The starting design is a helical minibinder of 63 residues, modelled against an IPExxxVDY family protein from Flavobacterium.

Target sequence: MMLHKLQFDDFDEPVFHAFAIHTTIEPYRLSFFLNEKLQIHLKPNDKGFEAVFKKEIRTFTGYSYHNEDTDEIFDLVKNSQTFIETLKPAANSLFNDSIEWRSAKMYLVPEFKKADYILRIENAAQAPEELAEKIKTIPTTTFVQLLNVDELKSKNNLIFY

Starting design: GREETIRRLEETIDVLDDVWEYNYLAIKRGKLSKEEEAEARRNMELVDEIEDVLNAMLAEAKQ

Predicted complex (target, then binder):
Amino acid sequence: MMLHKLQFDDFDEPVFHAFAIHTTIEPYRLSFFLNEKLQIHLKPNDKGFEAVFKKEIRTFTGYSYHNEDTDEIFDLVKNSQTFIETLKPAANSLFNDSIEWRSAKMYLVPEFKKADYILRIENAAQAPEELAEKIKTIPTTTFVQLLNVDELKSKNNLIFY
Amino acid sequence: GREETIRRLEETIDVLDDVWEYNYLAIKRGKLSKEEEAEARRNMELVDEIEDVLNAMLAEAKQ
């Protein structure tokens, strides 16, 4: 088995903050408020945001902005999304020619299922407390919480490429 | 026992899923040499092959 030969100790993991946002605001409106409050330019990310669940790759939708002068990256992603799955038919079933479909609701950060959005900020120029205070000024009932990323079992879901 | 066998198989599959993910993310980071990427992909293939066997054993144990 060659599994132990592969060691990537020289990889630099990105340094980022992650905020859980609870709000009734739609994604496009939240992105406009964040652009105003943080003075950034979030726009839809056509590539999407990949996360791995038991060897299954799920692509979440959201918004992103990369400030090329500062190398700050802002990612706004819905914390949950419903995906369509095909059910694998039983190999010994008399009716192998049927394919069933179902939906599965998946969470980017399942430790915080009440959060509607995750805002991820890589290489942030501002302290996380300062960023949180600006996000709290978004009108409507918006709750924001800084996540302790190092304690999340789902931390890998927040590493985007 | 049968129930313990099922539990151990499921735990092993979970560990292998983590190994698969580690190698997948290493590839996605884009900082691997060609040789390292080939090793990561082979590790993912090995996980798939081992899990196929374990899932067959799990299906038999659950009958």

The binder's first helix supplies most of the contacts, lying across the target's Val52 and Ile57 and reaching Phe8 and Tyr161. Salt bridges link the binder to the target's Glu13, Glu50, Lys54 and Lys55. Every effect reported here rests on how a structure prediction model rates the interface, so structures and outcomes alike are computed, not measured.

Mutations are always in the binder, and each candidate is built on and compared with the incumbent, the best design so far.

## Candidate 1: L25K

The binder's Leu25, in the first helix, rests against the target's Asn156. With L25K the design ranks better and becomes the incumbent. The lysine hydrogen-bonds to the backbone of Asn156 and lies against the target's Tyr161, so a long chain with a polar tip probably suits this site.

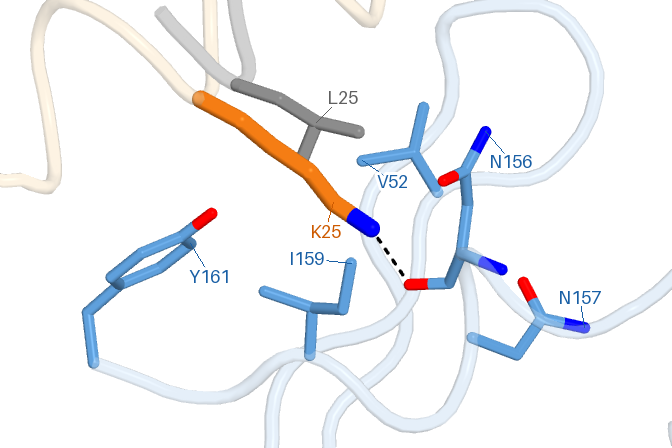
L25K, with the old side chain in gray, the new one in orange, and target residues including Asn156 and Tyr161 in blue. In every panel, a dashed line is a polar contact in that particular model; a bond that most other predictions lack is treated as absent in the text.

## Candidate 2: K28R

K28R replaces a first-helix lysine that pairs with the target's Glu50 and touches its Tyr161. The ranking is essentially unchanged, and the incumbent stays. Arginine preserves both contacts, suggesting that either positive side chain serves.

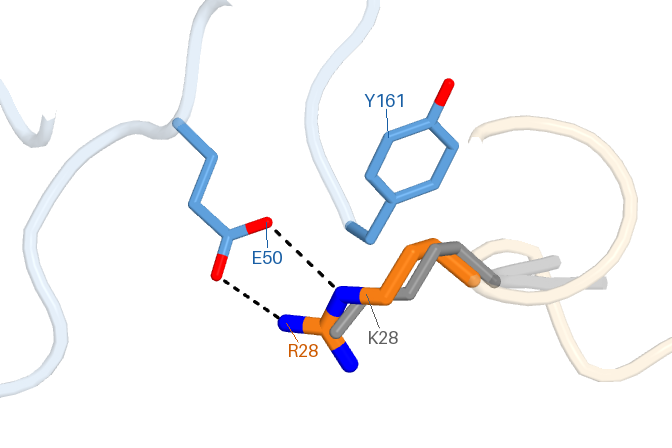
K28R beside the target's Glu50 and Tyr161.

## Candidate 3: E51L

In the second helix, Glu51 lies against the target's Lys55 and forms a salt bridge with it. E51L is predicted to bind far more weakly. Leucine still touches Lys55 but cannot pair with its charge, the likely source of the loss.

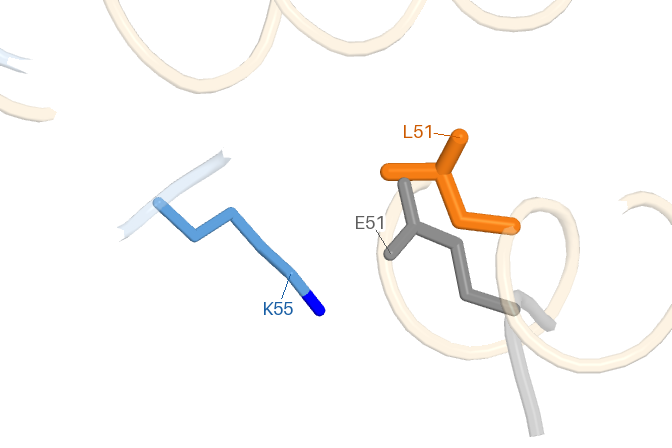
E51L beside the target's Lys55.

## Candidate 4: K28E

K28E reverses the charge of the lysine that contacts the target's Glu50 and Tyr161. Computed binding goes down sharply. The binder has no reliable placement in the model, so new contacts cannot be read, but repulsion from Glu50 is a plausible cause.

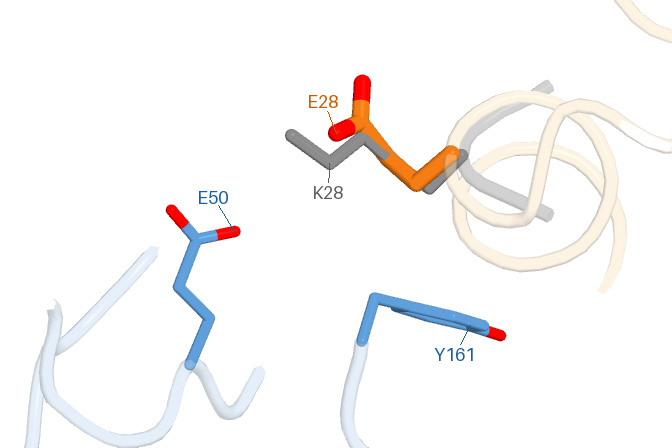
K28E with the target's Glu50 and Tyr161.

## Candidate 5: D17Y

Asp17, in the first helix, touches the target's Lys54. D17Y ranks about level with the incumbent and is not kept. The tyrosine reaches the target's Lys55 as well, while the binder's Glu51 loses its packing there, so gain and loss may cancel.

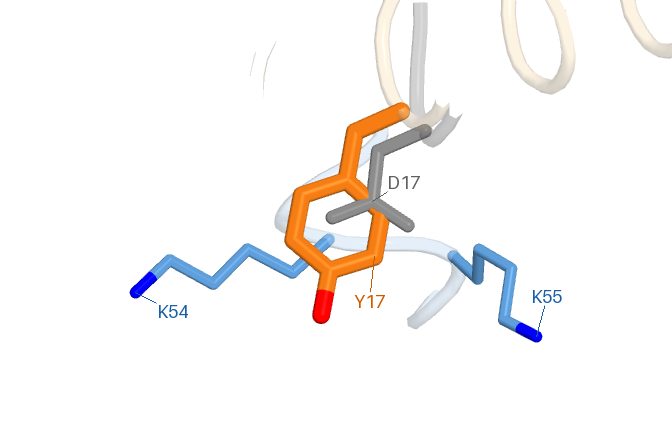
D17Y beside the target's Lys54 and Lys55.

## Candidate 6: K25M/R29M

K25M/R29M changes two first-helix residues that lie against the target's Tyr161. Lys25 also hydrogen-bonds to the target's Asn156 backbone, and Arg29 to Tyr161 itself. The pair ranks worse. Met25 touches the target's Ile159 and Met29 its Asp12 and Tyr161, but both hydrogen bonds disappear, as do several contacts with its Phe8. Lost polar bonding may be responsible, though neither mutation can be blamed individually.

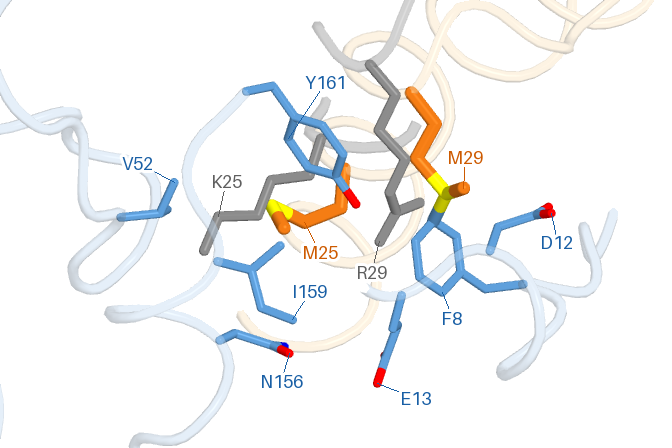
K25M/R29M among target residues including Asp12, Asn156, Ile159 and Tyr161.

## Candidate 7: W20F/E21F

W20F/E21F alters first-helix neighbours that both touch the target's Val52, with Trp20 also reaching its Lys55. This candidate ranks far worse, and the model settles on no dependable arrangement. A smaller ring at position 20, extra bulk at 21, or both could spoil the fit.

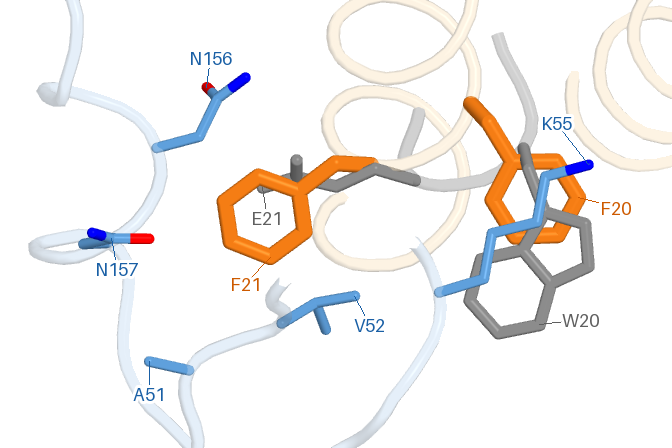
W20F/E21F near the target's Val52, Lys55 and Asn156.

## Candidate 8: Y22L

Y22L replaces a first-helix ring that leans on the target's Phe8. Computed binding holds steady, and the incumbent remains. Leucine makes no lasting target contact, which suggests that the ring contributes little in this arrangement.

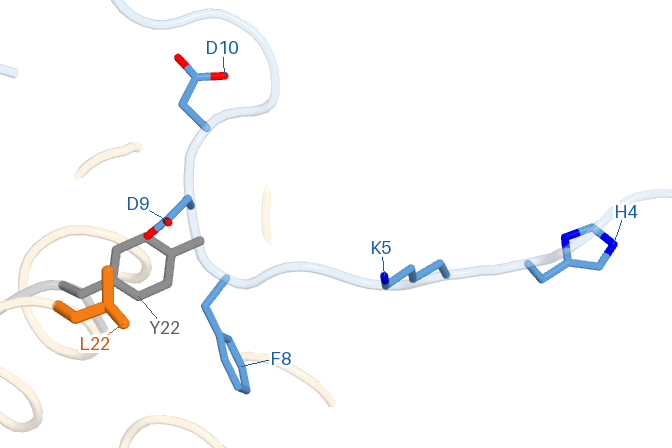
Y22L near the target's Lys5, Phe8 and Asp10.

## Candidate 9: K25Q/E51S

K25Q/E51S changes the lysine that contacts the target's Asn156 backbone and Tyr161, along with the glutamate paired with its Lys55. The result is predicted to bind much more weakly. Gln25 only grazes the target's Val52, Asn156 and Tyr161, and Ser51 hardly reaches Lys55. Both are shorter and uncharged, and either could account for the decline.

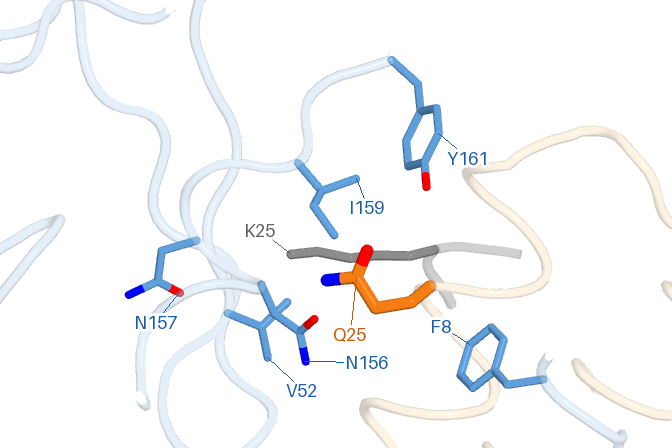
K25Q among target residues including Val52, Asn156 and Tyr161.

## Candidate 10: L32I/E51T

The binder's Leu32, in the loop between the helices, touches the target's Phe8, while Glu51 pairs with its Lys55. Under L32I/E51T, computed binding goes down. Isoleucine keeps the Phe8 contact, and threonine offers Lys55 a hydrogen bond instead of a salt bridge. Lost charge would fit the other results at position 51, but the two mutations are not separated here.

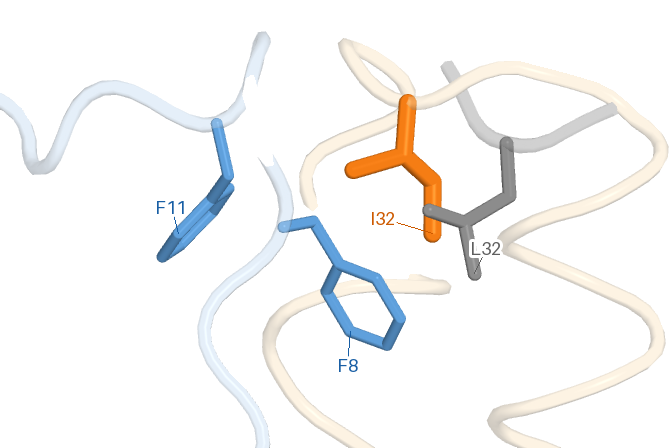
L32I beside the target's Phe8 and Phe11.

## Candidate 11: E21L

E21L puts a hydrophobic side chain in place of the glutamate resting on the target's Val52. It ranks worse. Leucine still touches Val52, but the binder's Trp20 no longer does, so the leucine may disturb its neighbour's packing.

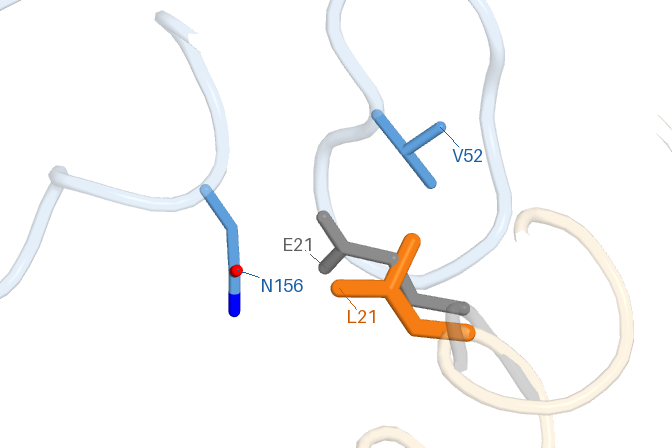
E21L beside the target's Val52 and Asn156.

## Candidate 12: E21D

E21D shortens the same Val52-facing glutamate while keeping its charge. The ranking scarcely moves, and the mutation is set aside. Aspartate touches the target's Val52 and Asn156, and the binder shifts, gaining contacts with the target's Phe11 but losing the salt bridge to its Glu50. These changes may offset one another.

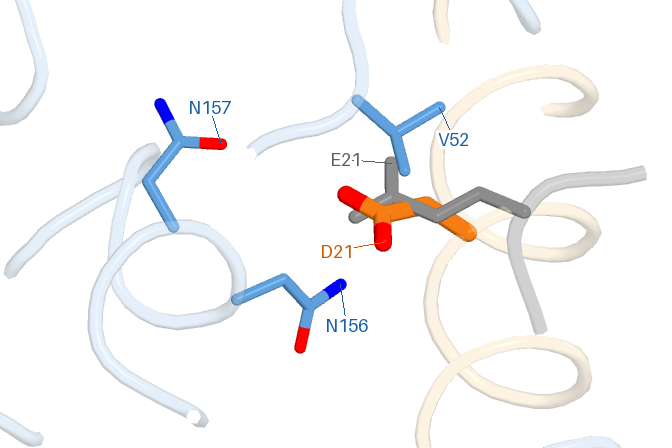
E21D beside the target's Val52, Asn156 and Asn157.

## Candidate 13: D18E

Asp18, in the first helix, has no consistent contact with the target. D18E leaves computed binding about where it was and is not adopted. Glutamate finds no regular partner either, which probably explains the indifference.

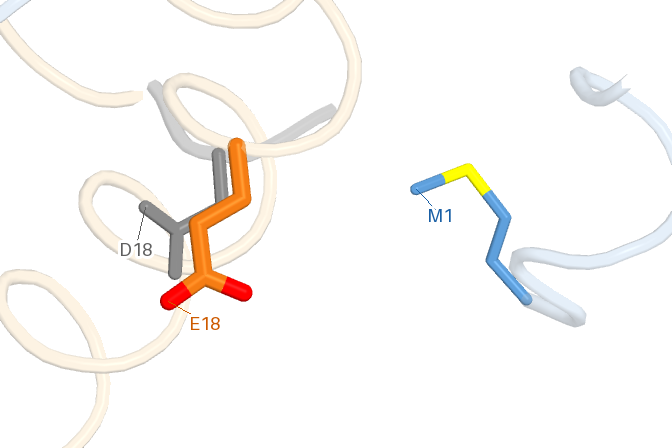
D18E shown with the target's Met1.

## Candidate 14: E21L/Y24F

E21L/Y24F combines the leucine facing the target's Val52 with a change at the binder's Tyr24, which covers the target's Val52 and Ile57 and hydrogen-bonds to its Glu50. The design ranks far worse. Phenylalanine keeps the packing but lacks the hydroxyl for that bond. Because E21L alone costs less, the hydroxyl probably matters, at least alongside Leu21.

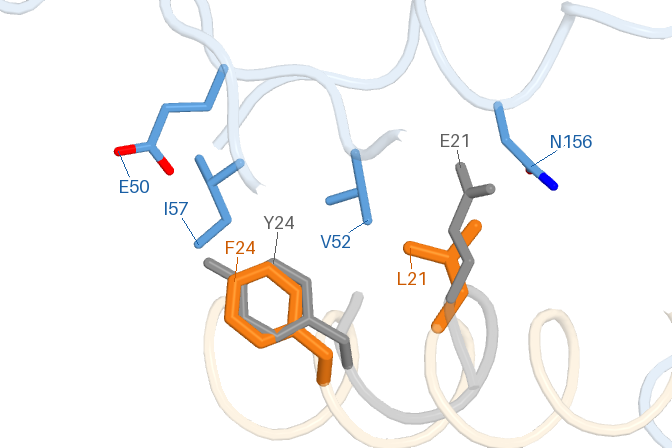
E21L/Y24F with the target's Glu50, Val52, Ile57 and Asn156.

## Candidate 15: K28Y

K28Y places an aromatic ring where lysine meets the target's Glu50 and Tyr161. Computed binding goes down by a wide margin. Tyrosine touches both and even hydrogen-bonds to Glu50, but forms no salt bridge. Together with the arginine and glutamate results, this points to a need for positive charge.

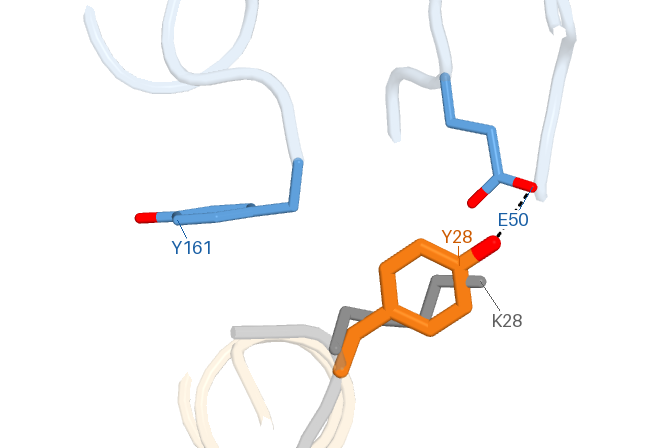
K28Y beside the target's Glu50 and Tyr161.

## Candidate 16: D17Y/E21T

D17Y/E21T replaces two first-helix acids, which touch the target's Lys54 and Val52 respectively. The design is predicted to bind much more tightly and becomes the incumbent. Tyr17 lies along the target's Lys54 and Lys55, and Thr21 meets its Val52 and Asn156. The binder shifts, bringing its Leu16, Trp20 and Tyr22 against the target's Leu3, Ile57 and Phe11 respectively, while giving up some contacts with Phe8.

Since D17Y alone makes little difference, the gain appears to need Thr21, whose compact side chain may let the helix seat better. Whether it also needs Tyr17 is untested.

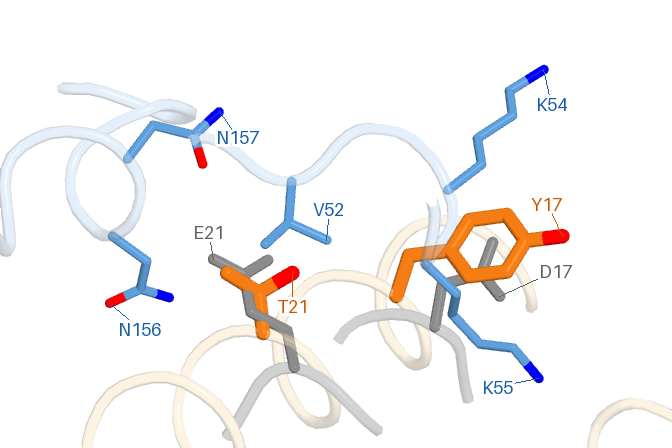
D17Y/E21T among target residues including Val52, Lys54, Lys55 and Asn156.

## Candidate 17: E39Q

E39Q neutralises a second-helix glutamate that has no persistent target contact in the incumbent. It ranks much the same and is not retained. Glutamine also stays free of the target, so this charge seems unimportant.

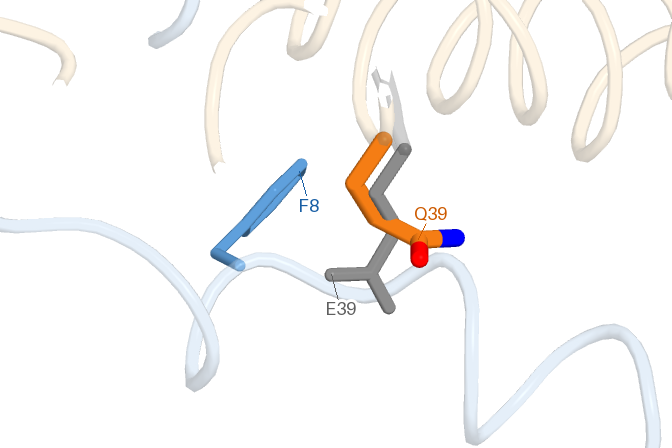
E39Q shown with the target's Phe8.

## The final design and the target's preferences

The best design overall is candidate 16, which carries D17Y/E21T/L25K. It ranks far better than the start, and its interface is predicted with confidence.

Final design: GREETIRRLEETIDVLYDVWTYNYKAIKRGKLSKEEEAEARRNMELVDEIEDVLNAMLAEAKQ

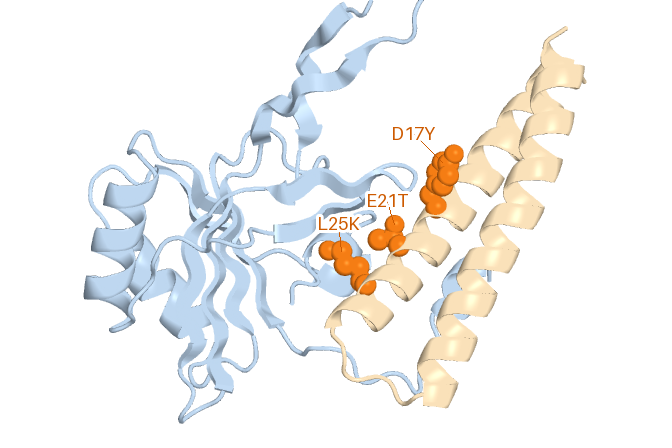
The final complex, with the target in pale blue, the binder in pale orange, and side chains that differ from the start as orange spheres.

The predictions favor a helix that covers the target's Val52 and Ile57, flanked by matched charges. The binder's Trp20 and Tyr24 provide the cover, with the Tyr24 hydroxyl bonded to the target's Glu50, although both are only varied in combinations. Position 21 fares best as a small, polar threonine, in company with Tyr17.

Binder position 28 needs lysine or arginine opposite the target's Glu50, and position 51 favors glutamate opposite its Lys55. Lysine is preferred at 25, where in the final model it bonds to the backbone of the target's Glu50 and Ile159. Binder positions 18, 22 and 39 tolerate the substitutions tried, although Tyr22 makes more contacts in the final arrangement and may be less dispensable there.

The predictions argue against removing or reversing the charges at binder positions 28 and 51, placing a large hydrophobic residue at 21, and trading the polar tips of Tyr24 and Lys25 for packing alone.